Mutating a minibinder against a Frankiaceae GntR family regulator

The starting design was a 94-residue helical minibinder that sat with its fourth helix across a surface of the target, a GntR family transcriptional regulator with a UTRA sensor domain from Frankiaceae. All structures and effects described here came from computational prediction, not measurement, and may not reflect real binding.

Target sequence: MSAPSRPPYTRIAASLRDKIEAGEYPPGSRLPPHRELARTFNAAQETIRRAIAQLQAEGLVETRGQHGTFVQTRPSVRRITTDFYRRRPPGSTESTSPFARSAAASGGRASWDHQTTRETADEQVAERLAIQPGEPVIVTRYLYRYDGTPIQTAVSWEPAALTAGTPIELPEEGAAIGVVARFDLIGQRIDSVEEEIVSRLPTADEGKALELPPGVSVLAMKRTYRVGDKPVETADIVMAGHRSILSYRLAVT

Starting binder sequence: SEGLYKAVFEILMERGREIQKELGAVDPEAIEKEFKETLKVMLKRPFFRMLLEKGAKGELTDDERYKLNAFFEYAVNAVKRLVKKYREEAEAKQ

The predicted pose of the binder on its target:
């Protein structure tokens, strides 16, 4: 009586995975060519190809065409801490965005695209901002990159009644960058932030925009900044789940 | 309040003449109109009015002066966009 068999490529994939995890093939190194692996495992090259495809689907290796198959370096993971919300001291000339500061603290490099439009609040946005549906809002849509790869999208809504006719009307074109610093500039001293975070599967558009591997979840955040009880900015934020750590150290009062 | 408006408007018009000198062929009346309209919107902000009043009394902190200057740059940028638009229209007609 033989035990139930598994496809041969799954055993080969498991063996290669174990070698990668043990460091026999270090991160960033090149695996032996398929024909050499075929000799090593006494298997057809098609079987090796399927084993490599499985490892690639697991995010352990990357095929670079004629250059070969490489052990994946750990993807750049951005760690977001509560320092993201810190206020700069009065008189500071620091103009670094909170996203760029978070990226640098994680050892990576930040960039982003943005587009700002005037729109009207729908019912959900109006409720979150404590304004009436149909009131004017300033909407900014972001695509953030970490080490050149998409990592986060955001949509930010601000009441035009607060920001129009001020230096912060266009969030990315003024002297201050980041919501806390921008609202300080116009005398709106933010004193709290609320985050509501869920894990879920991405929409098709999110998967495309963030270039997500199959089966990777997102962290979807609704964030609202307040001055006292008054909401002054609310945002929908979608973060690549495999590349984002949210880390909290909170004072216990 | 009208004296403060006039003083702010004169500051903005001086910057507008510098912009026109730098960028050229723009109707001075269009610049004046743009500053008037922008200043009207800015003056709806109580925080901006407070900064102006403190400025007139010589009571601005360095931080408040920085913030007041940001409001002035907002107005200057509105005019810069207008000047860019005029140049583009003039080139299209030439």
């Amino acid at each position: 009586m033989s035990a139930p068999s598994r496809p041969p490529y799954t055993r080969i994939a498991a063996s290669l995975r174990d070698k990668i995890e043990a460091g026999e093939y270090p991160p960033g190194s090149r695996l032996p060519p398929h024909r050499e692996l075929a000799r090593t495992f006494n298997a057809a090259q098609e079987t090796i190809r399927r084993a490599i495809a499985q490892l690639q689907a697991e995010g352990l290796v990357e095929t670079r065409g004629q250059h070969g198959t490489f052990v994946q370096t750990r993807p750049s993971v951005r760690r977001i801490t509560t320092d993201f919300y810190r206020r700069r001291p009065p008189g500071s000339t620091e103009s670094t965005s909170p996203f760029a500061r978070s990226a640098a603290a994680s050892g990576g490099r930040a960039s982003w695209d943005h587009q700002t439009t005037r729109e009207t609040a729908d019912e959900q946005v109006a409720e979150r901002l404590a304004i009436q549906p149909g009131e004017p809002v300033i909407v900014t849509r972001y695509l953030y990159r970490y080490d050149g790869t998409p990592i986060q999208t955001a949509v930010s809504w601000e009441p035009a009644a607060l920001t129009a006719g001020t230096p912060i009307e266009l969030p990315e074109e003024g002297a201050a960058i980041g919501v806390v610093a921008r609202f300080d500039l116009i005398g709106q001293r933010i004193d709290s932030v609320e985050e509501e975070i869920v894990s879920r599967l991405p929409t098709a558009d999110e998967g495309k925009a963030l270039e997500l591997p199959p089966g990777v979840s997102v962290l979807a955040m609704k964030r609202t900044y307040r001055v006292g009880d008054k909401p002054v900015e609310t945002a929908d934020i979608v973060m690549a789940g495999h590349r984002s750590i949210l880390s909290y150290r909170l004072a216990v009062t | 309040s009208e004296g403060l408006y006039k003083a702010v408007f004169e500051i903005l018009m001086e910057r507008g003449r510098e912009i026109q000198k730098e960028l050229g062929a723009v109707d001075p009346e269009a610049i004046e109109k743009e500053f008037k309209e922008t200043l009207k919107v800015m003056l709806k902000r109580p925080f901006f009015r407070m900064l102006l009043e403190k400025g007139a009394k010589g009571e601005l902190t360095d931080d408040e002066r920085y913030k007041l200057n940001a409001f002035f740059e907002y107005a200057v940028n509105a005019v810069k966009r207008l000047v860019k638009k005029y140049r583009e229209e003039a080139e299209a007609k030439q």

On that helix, binder Tyr66, Lys67, Ala70, Phe71 and Tyr74 covered the target's Gly165–Glu169 loop and its helical Asp184–Ile186 stretch. Binder Val41, Arg45 and Phe47 made flanking contacts. Each round mutated the working design, the best so far, and was judged against it. All mutations refer to the binder.

1. Asp63→Met and Lys67→Leu came first. Asp63 had grazed target Pro90 and Gly91, while Lys67 lay against target Leu185 and hydrogen-bonded to the Asp184 backbone. The pair was predicted to be deleterious and was dropped. The variant could not be placed reliably, but leucine cannot donate lysine's side-chain hydrogen bond, which may have mattered.

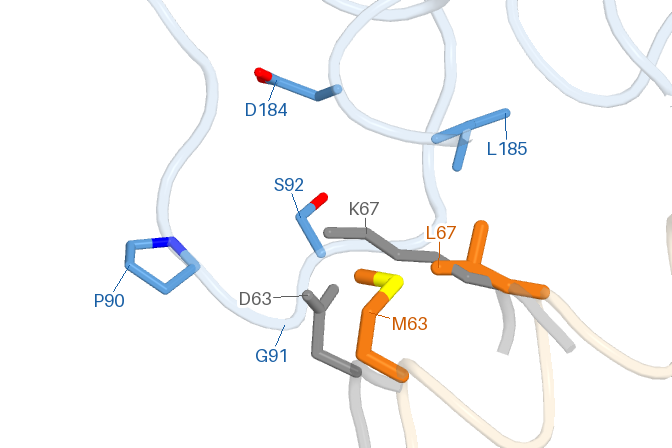
Asp63→Met and Lys67→Leu near target Pro90, Gly91, Asp184 and Leu185, with old side chains gray, new ones orange and target residues blue. Throughout, dashed lines are the polar contacts of just the one model drawn; the text goes by what most predictions agree on, which may be fewer bonds.

2. Arg45→Tyr, Asp63→Glu and Phe71→Glu were combined. Arg45 had hydrogen-bonded to the backbone of target Ala161 and Ala164, Asp63 was peripheral, and Phe71 rested on target Thr166, Pro167 and Ile186. A much weaker binder was expected, with no dependable pose. Putting a carboxylate on that largely nonpolar patch was a plausible cause, though not an isolated one.

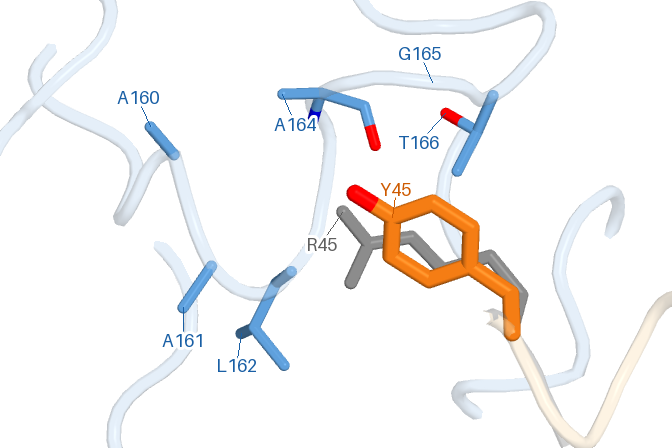
Arg45→Tyr, overlaid on the earlier pose, beside target Ala161, Ala164 and Thr166.

3. Asp63→Asn removed the charge near target Pro90, and Phe71→Tyr added a hydroxyl to the ring touching target Pro167 and Ile186. These conservative mutations were predicted to be deleterious, and the binder's position became uncertain. The hydroxyl may have lacked a partner, or the charge may have been useful.

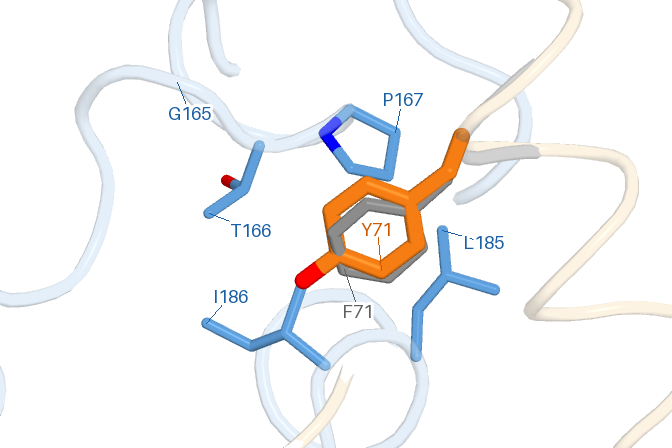
Phe71→Tyr, overlaid on the earlier pose, near target Thr166, Pro167 and Ile186.

4. Tyr66→Gln, Lys67→Leu and Ala70→Val altered residues that all touched target Leu185, with Ala70 also meeting target Pro167. The prediction was strongly deleterious. Without a credible pose, I could only suspect the lost aromatic cover, the lost lysine hydrogen bond or crowding by the branched valine.

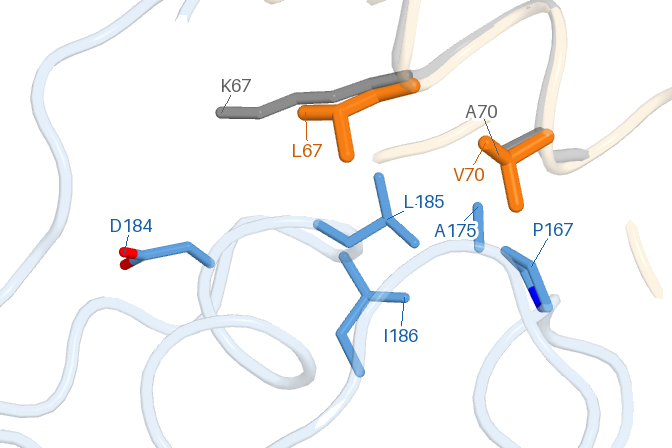
Ala70→Val and Lys67→Leu, overlaid on the earlier pose, near target Pro167, Asp184 and Leu185.

5. Leu12→Glu, at a first-helix position without lasting target contact, accompanied Phe71→Tyr over the target's Pro167 and Ile186. This variant was expected to be a weaker binder and had no settled placement, so the starting design remained the working design. Sharing Tyr71 with round 3 cast suspicion on the hydroxyl, although Glu12 might have disturbed the binder's fold.

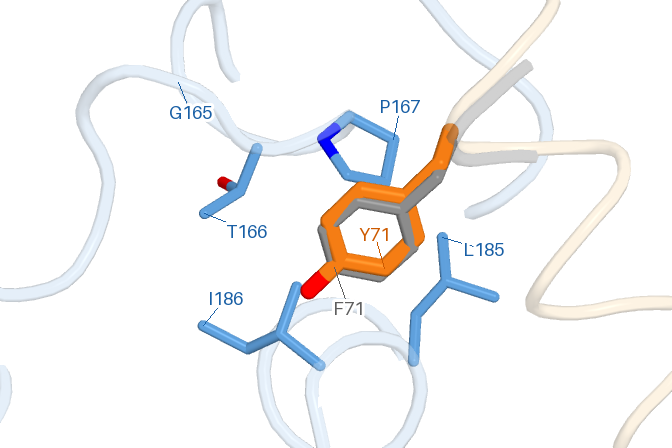
Phe71→Tyr among target Thr166, Pro167, Leu185 and Ile186.

6. Val41→Leu, Phe71→Trp and Tyr74→Phe were tried together. Val41 had touched target Gly165, Phe71 occupied the Pro167–Ile186 patch, and Tyr74 lay along target Gly165–Pro167 while hydrogen-bonding to Glu169. The set was predicted to be beneficial and became the working design. Trp71 kept the old contacts and added a hydrogen bond to the target's Leu185 backbone, Phe74 stayed on the loop without its hydrogen bond, and Leu41 only brushed Gly165. Binder Asp63 gained a salt bridge to target Arg88, which binder Tyr66 also reached, while binder Ala70 left target Pro167. The indole, offering both a broad face and an NH donor, seemed the likeliest contributor.

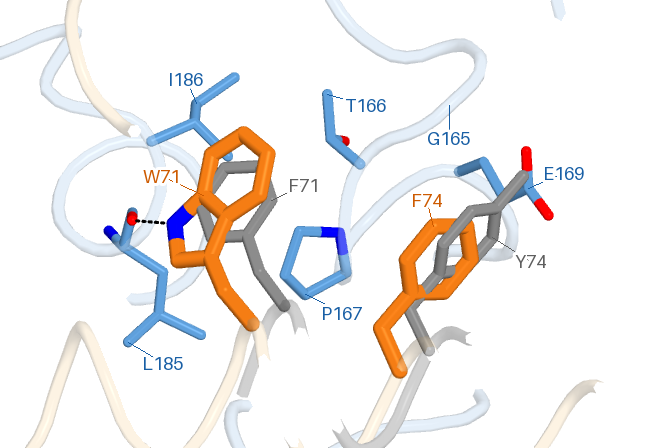
Phe71→Trp and Tyr74→Phe with target Thr166, Pro167, Glu169, Leu185 and Ile186.

7. Leu41→Gly, Phe47→Leu and Asp63→Ala shortened side chains that had respectively skimmed target Gly165, covered Ile186 and Gly187, and paired with Arg88. A far weaker binder was expected. Gly41 made no lasting contact, Leu47 reached only Ile186, and Ala63 lost the salt bridge. Binder Arg45 and Tyr66 also slipped off target Thr166 and Arg88, respectively. The losses probably added up, and glycine may have loosened the second helix.

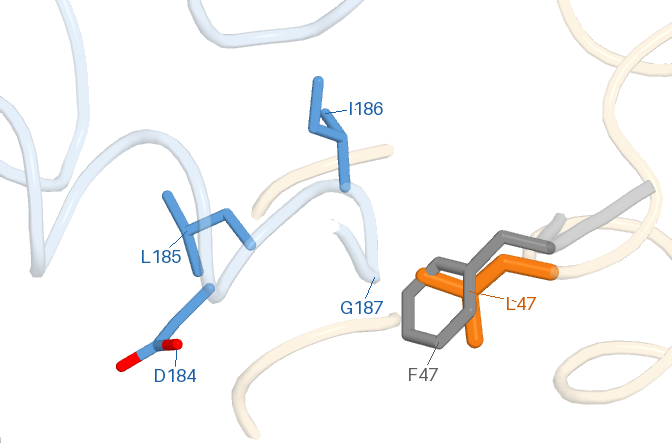
Phe47→Leu beside target Leu185, Ile186 and Gly187.

8. Leu41→Val and Phe74→Tyr restored the original residues along the target's Gly165–Glu169 loop, while Trp71→Tyr replaced the indole bonded to target Leu185. The combination was predicted to be deleterious and was set aside. Tyr74 regained its bond to target Glu169, and binder Lys67 and Ala70 recovered their original contacts, but binder Tyr66 left target Arg88. Tyr71 lost both target Ile186 and the backbone bond, suggesting that a phenol fitted this patch less well than an indole.

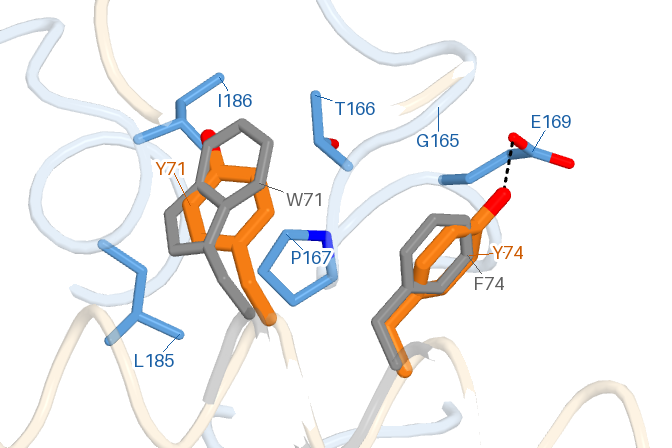
Phe74→Tyr and Trp71→Tyr with target Pro167, Glu169, Leu185 and Ile186.

9. Gln20→Met, Glu53→Asp and Glu89→Leu fell in the first, third and fourth helices, at positions with no persistent target contact. The result was expected to be a stronger binder and was carried forward. The new side chains also stayed off the target, yet binder Arg81 now formed a salt bridge with target Glu173 and touched Leu170, and binder Asp63 hydrogen-bonded to the target's Gly91 backbone. A shift in helix packing was possible, but the contacts did not reveal how the mutations acted.

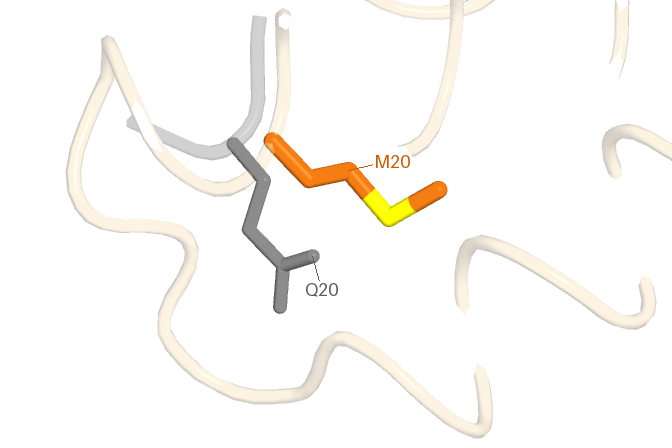
Gln20→Met, with the old binder overlaid on the new pose and no target residue close enough to draw.

10. Leu41→Arg, Asp63→Trp and Arg81→Asn came next. Leu41 now rested on target Ala164 and Gly165, Asp63 engaged target Arg88, Pro90 and Gly91, and Arg81 bridged to target Glu169 and Glu173. The effect was predicted to be severely deleterious, leaving no trustworthy pose. Removing complementary charges at both ends of the binding surface was a reasonable explanation, though arginine may also have suited the small, uncharged target residues poorly.

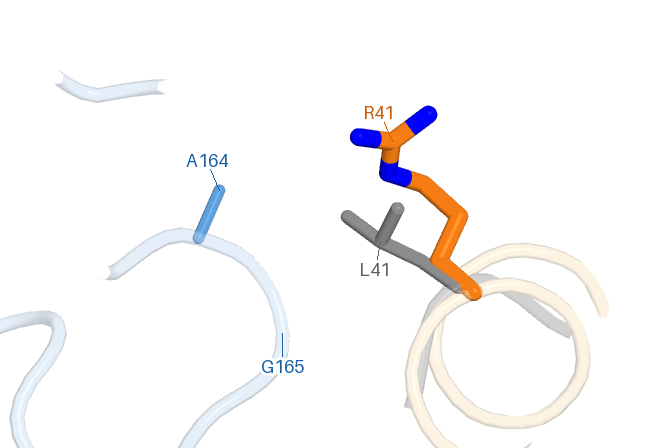
Leu41→Arg, overlaid on the earlier pose, beside target Ala164 and Gly165.

11. Met42→Leu changed a residue just grazing target Gly165, Asp63→Ser changed the partner of target Arg88, and Tyr66→Ile replaced a ring lying against target Arg88, Thr93 and Leu185. This was expected to be a much weaker binder, and its docking was unresolved. Serine has no charge and isoleucine lacks tyrosine's reach, so that end of the helix may have lost its hold.

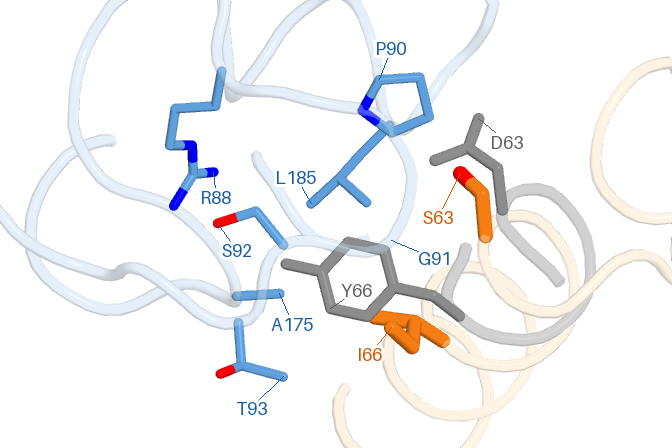
Tyr66→Ile and Asp63→Ser near target Arg88, Gly91, Thr93 and Leu185.

12. Lys36→Arg, at a position with no regular target contact, was paired with Arg45→Asn, in the loop residue that touched target Thr166 and bonded to the Ala161 and Ala164 backbone. The pair was predicted to be beneficial and joined the working design. Arg36 stayed clear of the target, and Asn45 only brushed Thr166. The arginine's hydrogen bonds thus appeared dispensable here. Asparagine may have suited the binder's loop, but the contacts did not explain the gain.

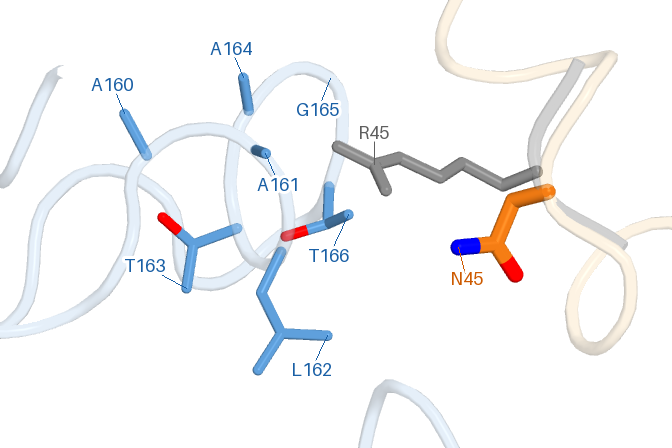
Arg45→Asn near target Ala161, Ala164 and Thr166.

13. Phe47→Ile, Trp71→Thr and Phe74→Arg replaced the rings covering target Leu185–Gly187, the Pro167–Ile186 patch and the Gly165–Glu169 loop, respectively. The prediction was heavily deleterious, with no reliable binding mode. Arginine could in principle have paired with target Glu169, but the loss of so much aromatic surface probably outweighed any such benefit.

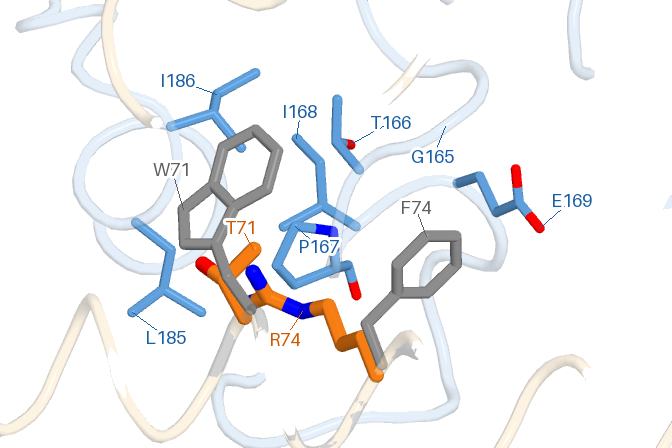
Phe74→Arg and Trp71→Thr, overlaid on the earlier pose, near target Pro167, Glu169 and Ile186.

14. Asp63→Ala, Lys67→Asp and Phe74→Val altered residues contacting target Pro90 and Gly91, Leu185, and the Gly165–Glu169 loop, respectively. A far weaker binder was expected, and no convincing pose emerged. Valine was probably too short to span the loop, and Asp67 may have been repelled by target Asp184.

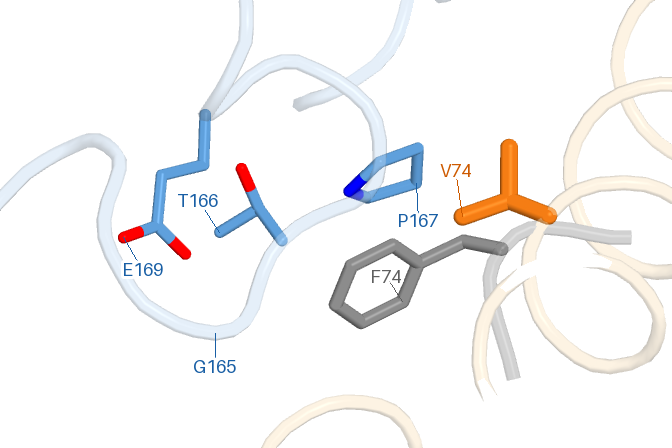
Phe74→Val beside target Gly165, Thr166, Pro167 and Glu169.

The best design was that of round 12, carrying the mutations of rounds 6, 9 and 12. It had a confidently modelled interface and was expected to be a much stronger binder than the starting design.

Final binder sequence: SEGLYKAVFEILMERGREIMKELGAVDPEAIEKEFRETLKLMLKNPFFRMLLDKGAKGELTDDERYKLNAWFEFAVNAVKRLVKKYRELAEAKQ

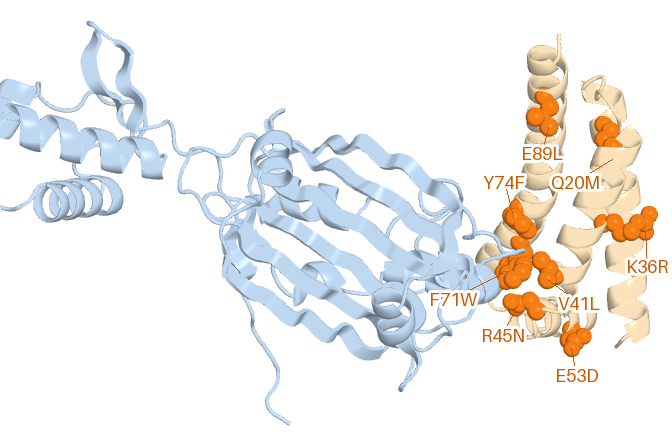
The final complex, with the target pale blue, the binder pale orange and side chains that differ from the start as orange spheres.

For this target, the predictions favored an aromatic core: binder Trp71 over target Pro167 and Ile186 with a hydrogen bond to the Leu185 backbone, Phe74 along the Gly165–Glu169 loop, and Phe47 over Leu185–Gly187. Binder Tyr66, Lys67 and a small Ala70 surrounded target Leu185, and binder Leu41 covered target Ala164 and Gly165. At the ends, they favored an aspartate at binder position 63 by the target's Gly91 backbone and an arginine at 81 facing target Glu169 and Glu173, while position 45 did not need its arginine. They disfavored small or charged replacements for the rings, tyrosine at 71, and the loss of Asp63 or Lys67. Because mutations always came in groups, each single-position preference remained an inference.